# Minibinder designs against a thioredoxin domain-containing protein from Propionibacteriales

Target sequence: MTRLVAGLAAAALLLSACSTAEDEGAGGTAGFVGGDGSVTIIAPEERSEAPALEGETLDGETLSTADFAGQPLIINVWGSWCAPCRAEAPELVKSSEELEGTANFLGINTRDTVAAALAFERSFGIGYPSLHDPDGVLLLEFAQLPPKAIPSTVVIDAEGRVAARVLGEVSASTLKGIVEDVNAS

Starting binder sequence: SEMEELLERVRVVMFLQFSLKKRLKETQRKNGGTKAGKREIRRIKRILRILKRIMKRIVKKIAKVLQ

Here is the predicted structure of the unmutated complex.
């Protein structure tokens, strides 16, 4: 009886260890435990240079993605009209606070009005800027994203290359894992 | 397939170019003398330049696939 209980306890610990091994971030293509989103992490040797995006923020300021050099940049494509964008917004806020100093965040507000987008930002407490893209053009700069992939997230490494993409909703834990993997590579 | 995805991107870019060129002409005709109209004209022209650059990249990639 004692050997069977010890065997079952050891098997449970091994299964738990296998599950948590994905959280430790192996080099190259990292394993992760994500939500509903489809995640692709691009190996360093396969990364391509990200396009430089320029435009006006929702507040009317001029901004370029070149202004974020030296850290990973998380770019999230969203609209206030988008129900799954609403569902992921608390996770993005949490992630942006947790990753402050480690990664920068930038939104692309697509096919939306400034007034509706600003109301969305206030409702969820979004603290990072978004480029206003009322015609849905800036999404098309990313070859890694389908033309109508909303919400979607692109992670640019500190060297300015596209390192990951997430199609659909993203969680704070998924973004943390991606940033850790991108920084370790 | 990769070719189907590239052709879908072409369709989307061409639709946006057509819509924005139409809106540019209408804004020039109706509001071209106002501060708001001039700002919109500059915005549309900038976007059309971006779309032209995007199309060049897509065409280049289509050419590689056909090799």
């Amino acid at each position: 009886m004692t050997r069977l209980v010890a065997g079952l306890a050891a098997a449970a610990l091994l299964l738990s260890a296998c599950s948590t091994a994905e959280d430790e971030g192996a080099g190259g293509t990292a394993g992760f435990v994500g939500g509903d989103g489809s995640v692709t992490i691009i190996a360093p040797e396969e990364r391509s240079e990200a396009p430089a995006l320029e435009g006006e923020t929702l507040d009317g300021e001029t901004l370029s993605t070149a202004d974020f050099a030296g850290q990973p940049l998380i770019i999230n494509v969203w609209g206030s009209w988008c129900a799954p964008c609403r569902a992921e917004a608390p996770e993005l806020v949490k992630s942006s606070e947790e990753l402050e100093g480690t990664a920068n965040f930038l939104g692309i507000n697509t096919r939306d009005t400034v007034a509706a987008a600003l109301a969305f930002e206030r409702s969820f407490g979004i603290g990072y800027p978004s480029l206003h893209d009322p015609d849905g053009v800036l999404l098309l700069e990313f070859a890694q994203l389908p033309p109508k992939a909303i919400p979607s997230t692109v992670v640019i490494d500190a060297e300015g290359r596209v390192a990951a993409r997430v199609l659909g909703e993203v969680s704070a834990s998924t973004l943390k894992g991606i940033v850790e993997d991108v920084n370790a590579s | 397939s990769e070719m189907e995805e590239l052709l879908e991107r072409v369709r989307v870019v061409m639709f946006l170019q057509f819509s924005l060129k139409k809106r540019l002409k209408e804004t020039q005709r109706k509001n071209g003398g106002t501060k708001a109209g001039k700002r919109e004209i500059r915005r549309i022209k900038r976007i059309l330049r971006i779309l032209k650059r995007i199309m060049k990249r897509i065409v280049k990639k289509i050419a590689k696939v056909l090799q």

All structures and binding effects described here were predicted by computation, not measured in experiments.

## R9I and I54V

Together, R9I and I54V were predicted to be very harmful. In the parent sequence, binder R9 hydrogen-bonded to the backbone of target F142 and L145, while binder I54 lay against target L140 and E141. The design could not be placed reliably on the target. An isoleucine side chain cannot donate hydrogen bonds, which may have contributed.

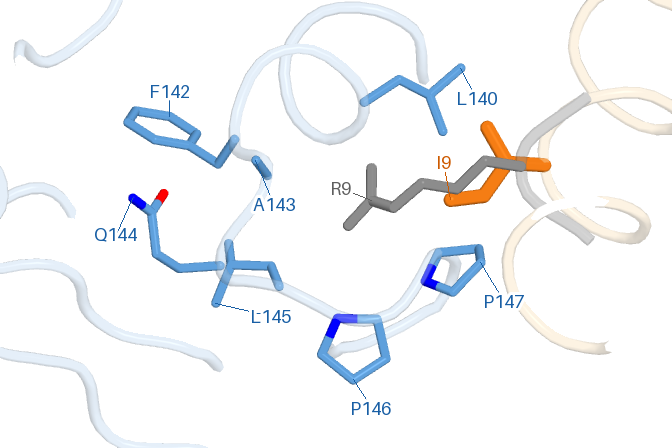
R9I near target F142, A143, L145 and P147, with the old side chain gray, the new one orange and target residues blue. In every panel, a dashed line is a polar contact in that particular model; the discussion ignores those that don't recur across predictions.

## L20K, R43M and R57T

Predicted binding was reduced by L20K, R43M and R57T. Binder L20 had only grazed target D135, but R43 and R57 had formed salt bridges with target D135 and E141, respectively. No dependable pose emerged, possibly because two positive charges facing acidic residues had been removed.

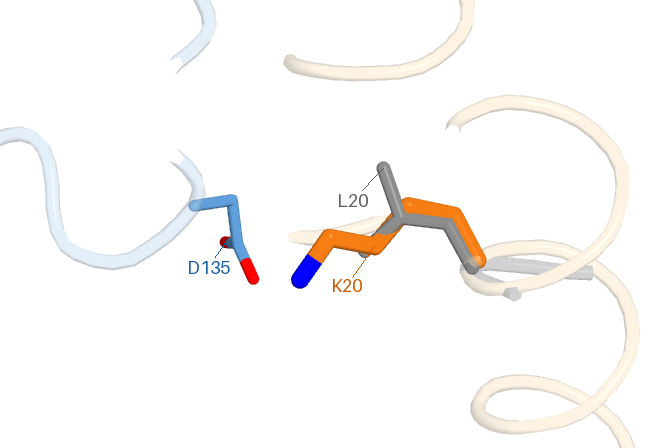
L20K beside target D135, with the variant overlaid on the earlier pose.

## L16A and R23I

The pair L16A and R23I greatly reduced predicted binding. Binder L16 had lightly brushed target D135, G136, V137 and L140, and R23 had paired with target D135. The new pose was uncertain, and either lost bulk or lost charge could have been responsible.

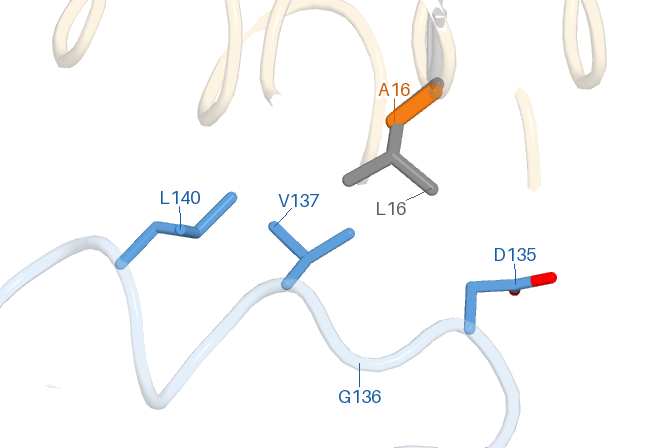
L16A near target D135, G136, V137 and L140, with the variant overlaid on the earlier pose.

## I54V and R57S

Combining I54V with R57S was predicted to be harmful. The shorter valine still touched target E141 but no longer reached L140, and serine gave up the salt bridge to E141. The two effects could not be separated.

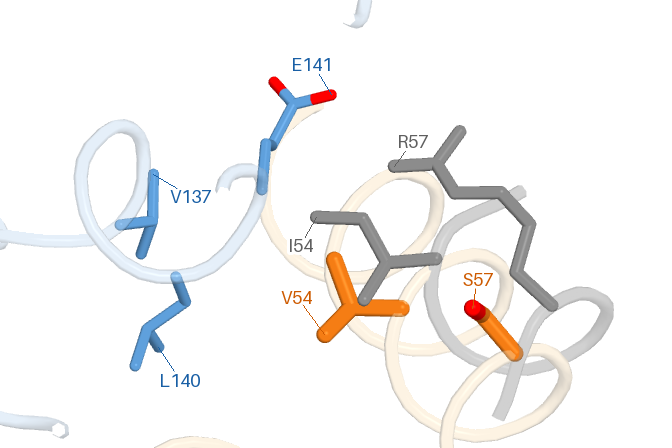
I54V and R57S with target V137, L140 and E141.

## R43V and I54T

With R43V and I54T, predicted binding fell sharply. Valine could not reproduce the salt bridge to target D135, and threonine added a polar group where isoleucine had met target L140. Both were plausible causes, though no trustworthy pose was obtained.

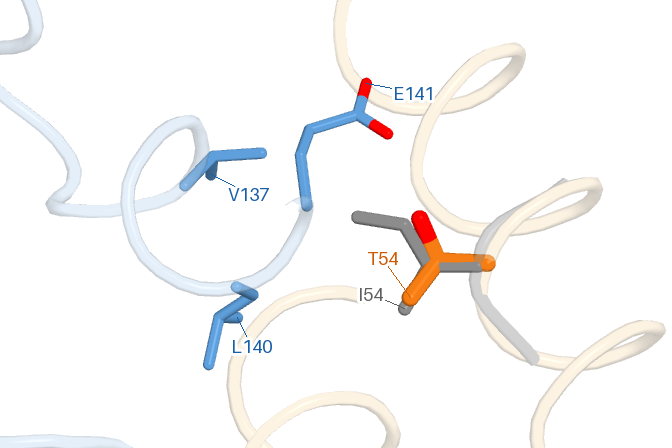
I54T near target V137, L140 and E141, with the variant overlaid on the earlier pose.

## I54N

On its own, I54N was predicted to be harmful. The binder's placement became uncertain, suggesting that a polar amide was a poor substitute for hydrocarbon beside target L140. None of the replacements so far was retained.

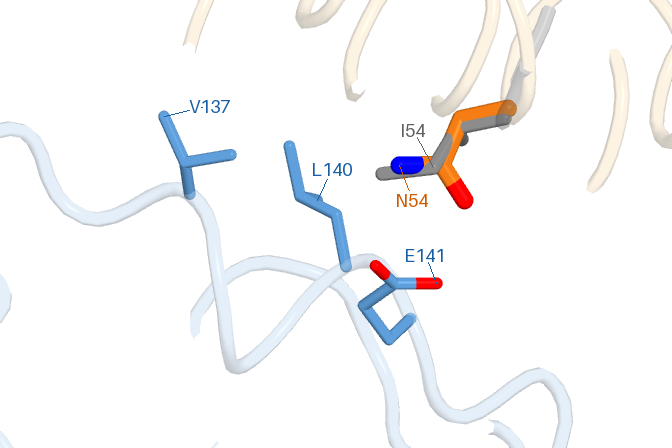
I54N near target V137, L140 and E141, with the variant overlaid on the earlier pose.

## V12I, F15R and I47L

Predicted binding was greatly improved by V12I, F15R and I47L. In the binder's first helix, I12 kept valine's contacts with target L140 and P147 while offering more nonpolar surface. In the second, L47 retained target V137 and also reached D135. Binder F15 had made no lasting contact, and R15 approached the like charge of target K148. Better packing may have outweighed that repulsion, although no replacement was tested alone. This design became the parent sequence.

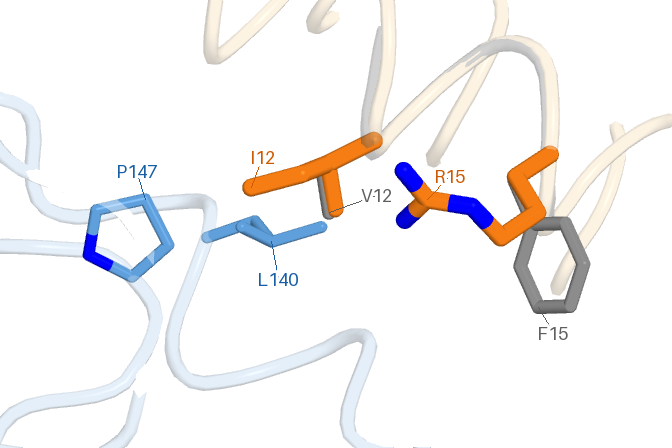
V12I and F15R with target L140 and P147, the old binder overlaid on the new pose.

## R9K and L47H

R9K with L47H was predicted to be harmless, leaving binding about unchanged. Lysine preserved the hydrogen bonds to the backbone of target F142 and L145 but lost contact with A143. Histidine kept target V137 and let go of D135, while binder E8 gained contact with target P147. The main interactions apparently survived, but the parent sequence was kept.

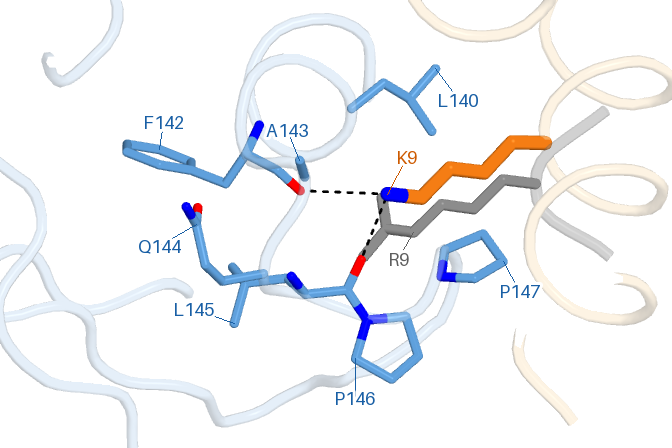
R9K beside target F142, A143, L145 and P147.

## S1K and L51M

A large reduction in predicted binding followed S1K and L51M. Neither residue at the binder's N-terminus engaged the target consistently, and methionine touched target V137 just as leucine had. These contacts did not explain the result.

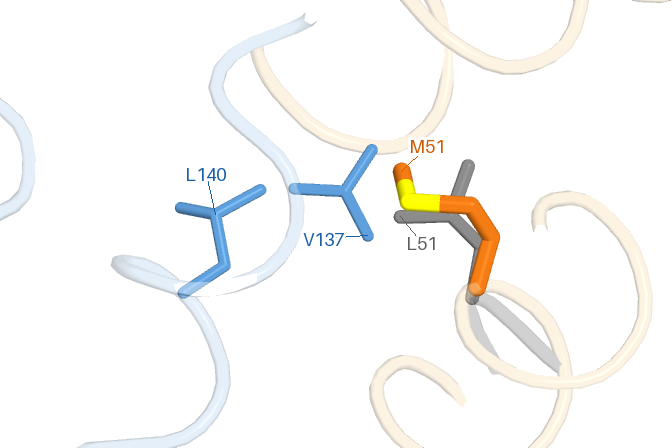
L51M with target V137 and L140.

## R39K and I54V

The replacements R39K and I54V were jointly predicted to be helpful. Lysine maintained the salt bridge with target E56, and valine this time held both target L140 and E141. Unchanged partners left the gain unexplained, but valine, earlier seen only in unfavorable combinations, evidently could be accommodated. Both replacements entered the parent sequence.

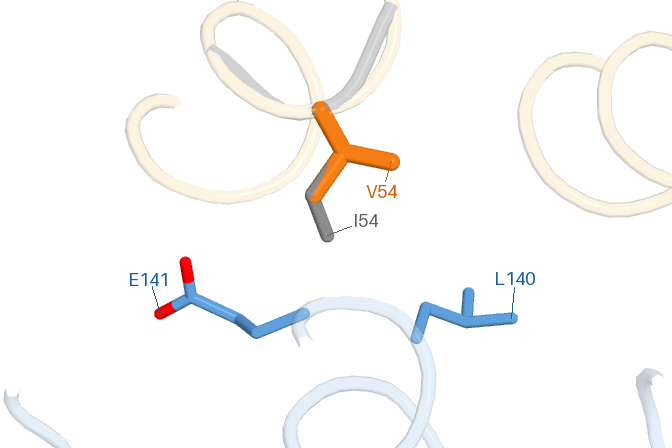
I54V with target L140 and E141, the old binder overlaid on the new pose.

## R15M, L16K and I50L

Predicted binding declined with R15M, L16K and I50L. Binder position 15 had no persistent contact before or after. K16 exchanged leucine's glancing contacts for a hydrogen bond to the backbone of target D135 and packing against V137. L50 kept target E141 but lost V137, and binder R11 came near the like charge of target K148. These costs may have outweighed the new bond.

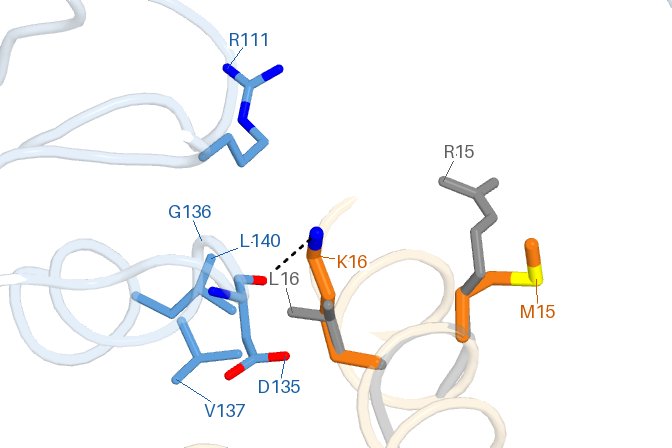
L16K and R15M with target R111, D135, V137 and L140, the old binder overlaid on the new pose.

## I58A

The single replacement I58A improved predicted binding. Neither side chain at this second-helix position made steady contact with the target. Elsewhere, binder E5 and E8 gained contacts with target P146 and P147, respectively, while R57 lost its salt bridge to target E141. The benefit was probably indirect, perhaps through altered helix packing. A58 was carried forward.

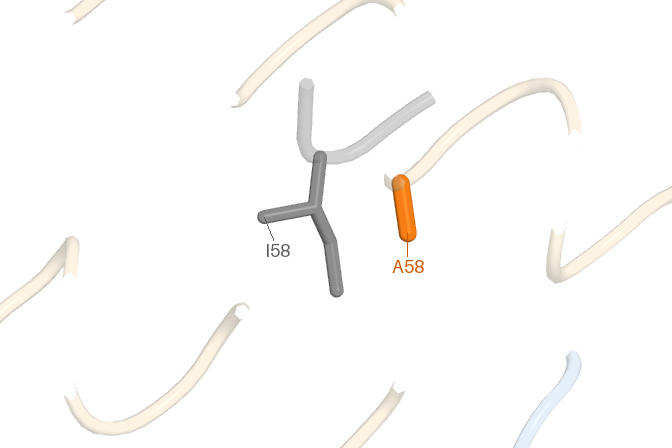
I58A, with no target residue close enough to be drawn.

## I50K

By itself, I50K was predicted to be very harmful. Lysine retained isoleucine's contacts with target V137 and E141, reached L138 and even formed a salt bridge with E141. The cost of burying a charge beside nonpolar residues may have exceeded those gains.

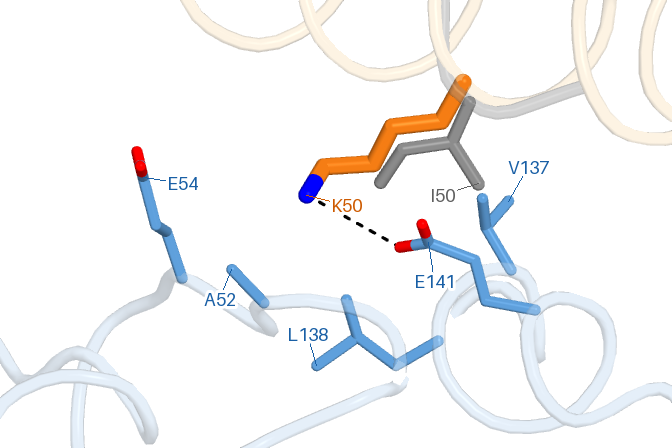
I50K with target V137, L138 and E141.

## R23V and R57K

R23V and R57K together reduced predicted binding. Valine abandoned the salt bridge with target D135, and lysine lost what had become only a marginal contact with target E141. The salt bridge seemed the likelier cause, although it was not isolated.

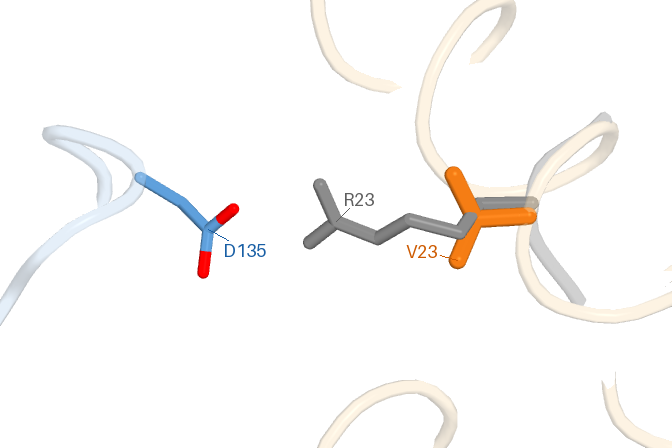
R23V beside target D135.

## R43E, L47W and L51I

Predicted binding was much reduced by R43E, L47W and L51I. Glutamate lost the salt bridge to target D135 and sat near the like charge of target E56. W47 and I51 both still touched target V137, but W47 lost D135. The pose shifted: binder V10, L16 and R57 gained interactions with target L14, D135 and E141, respectively, while binder E5 left target P146 and V54 left E141. Charge reversal and tryptophan's bulk were both plausible causes.

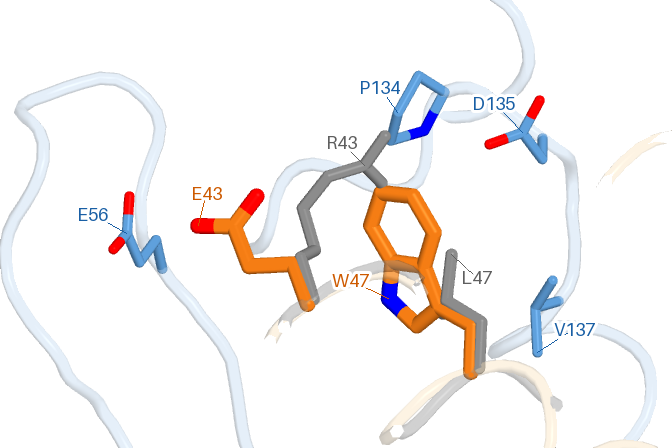
L47W and R43E with target E56, D135 and V137, the old binder overlaid on the new pose.

## Final design

The best design carried V12I, F15R, R39K, I47L, I54V and I58A. Its predicted binding was greatly improved over the start, and its interface was modelled with confidence.

Final binder sequence: SEMEELLERVRIVMRLQFSLKKRLKETQRKNGGTKAGKKEIRRIKRLLRILKRVMKRAVKKIAKVLQ

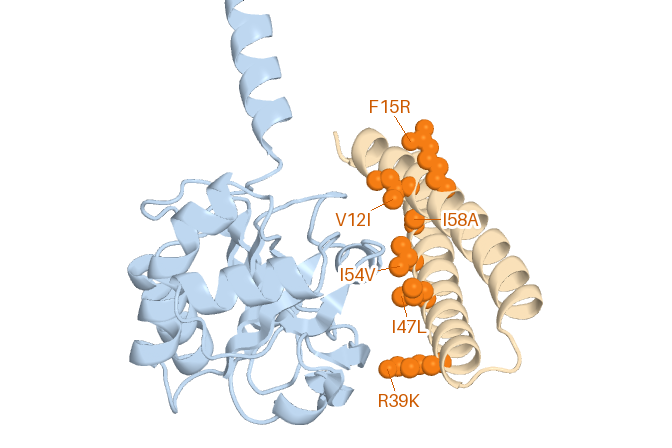
The final complex, with the target pale blue, the binder pale orange and side chains differing from the start as orange spheres.

## What the predictions favored

The predictions favored aliphatic side chains over the target's nonpolar patch: binder L47, I50 and L51 around target V137, V54 against target L140, and I12 against target L140 and P147. Binder E5 and E8 extended the interface along target P146 and P147, and a small residue was preferred at binder position 58, away from the target.

Positive charges suited the surrounding acidic residues, with binder R23 and R43 at target D135, K39 at target E56 and R53 at target E141. Binder position 9 appeared to need a long hydrogen-bond donor, arginine or lysine; in the final model, R9 bonded to the backbone of target L140 and L145.

The clearest replacements to avoid were lysine at binder position 50, despite its added salt bridge, and asparagine at 54. Every design that removed the positive charge at 9, 23 or 43, or replaced L51, also had reduced predicted binding, although each carried other replacements as well.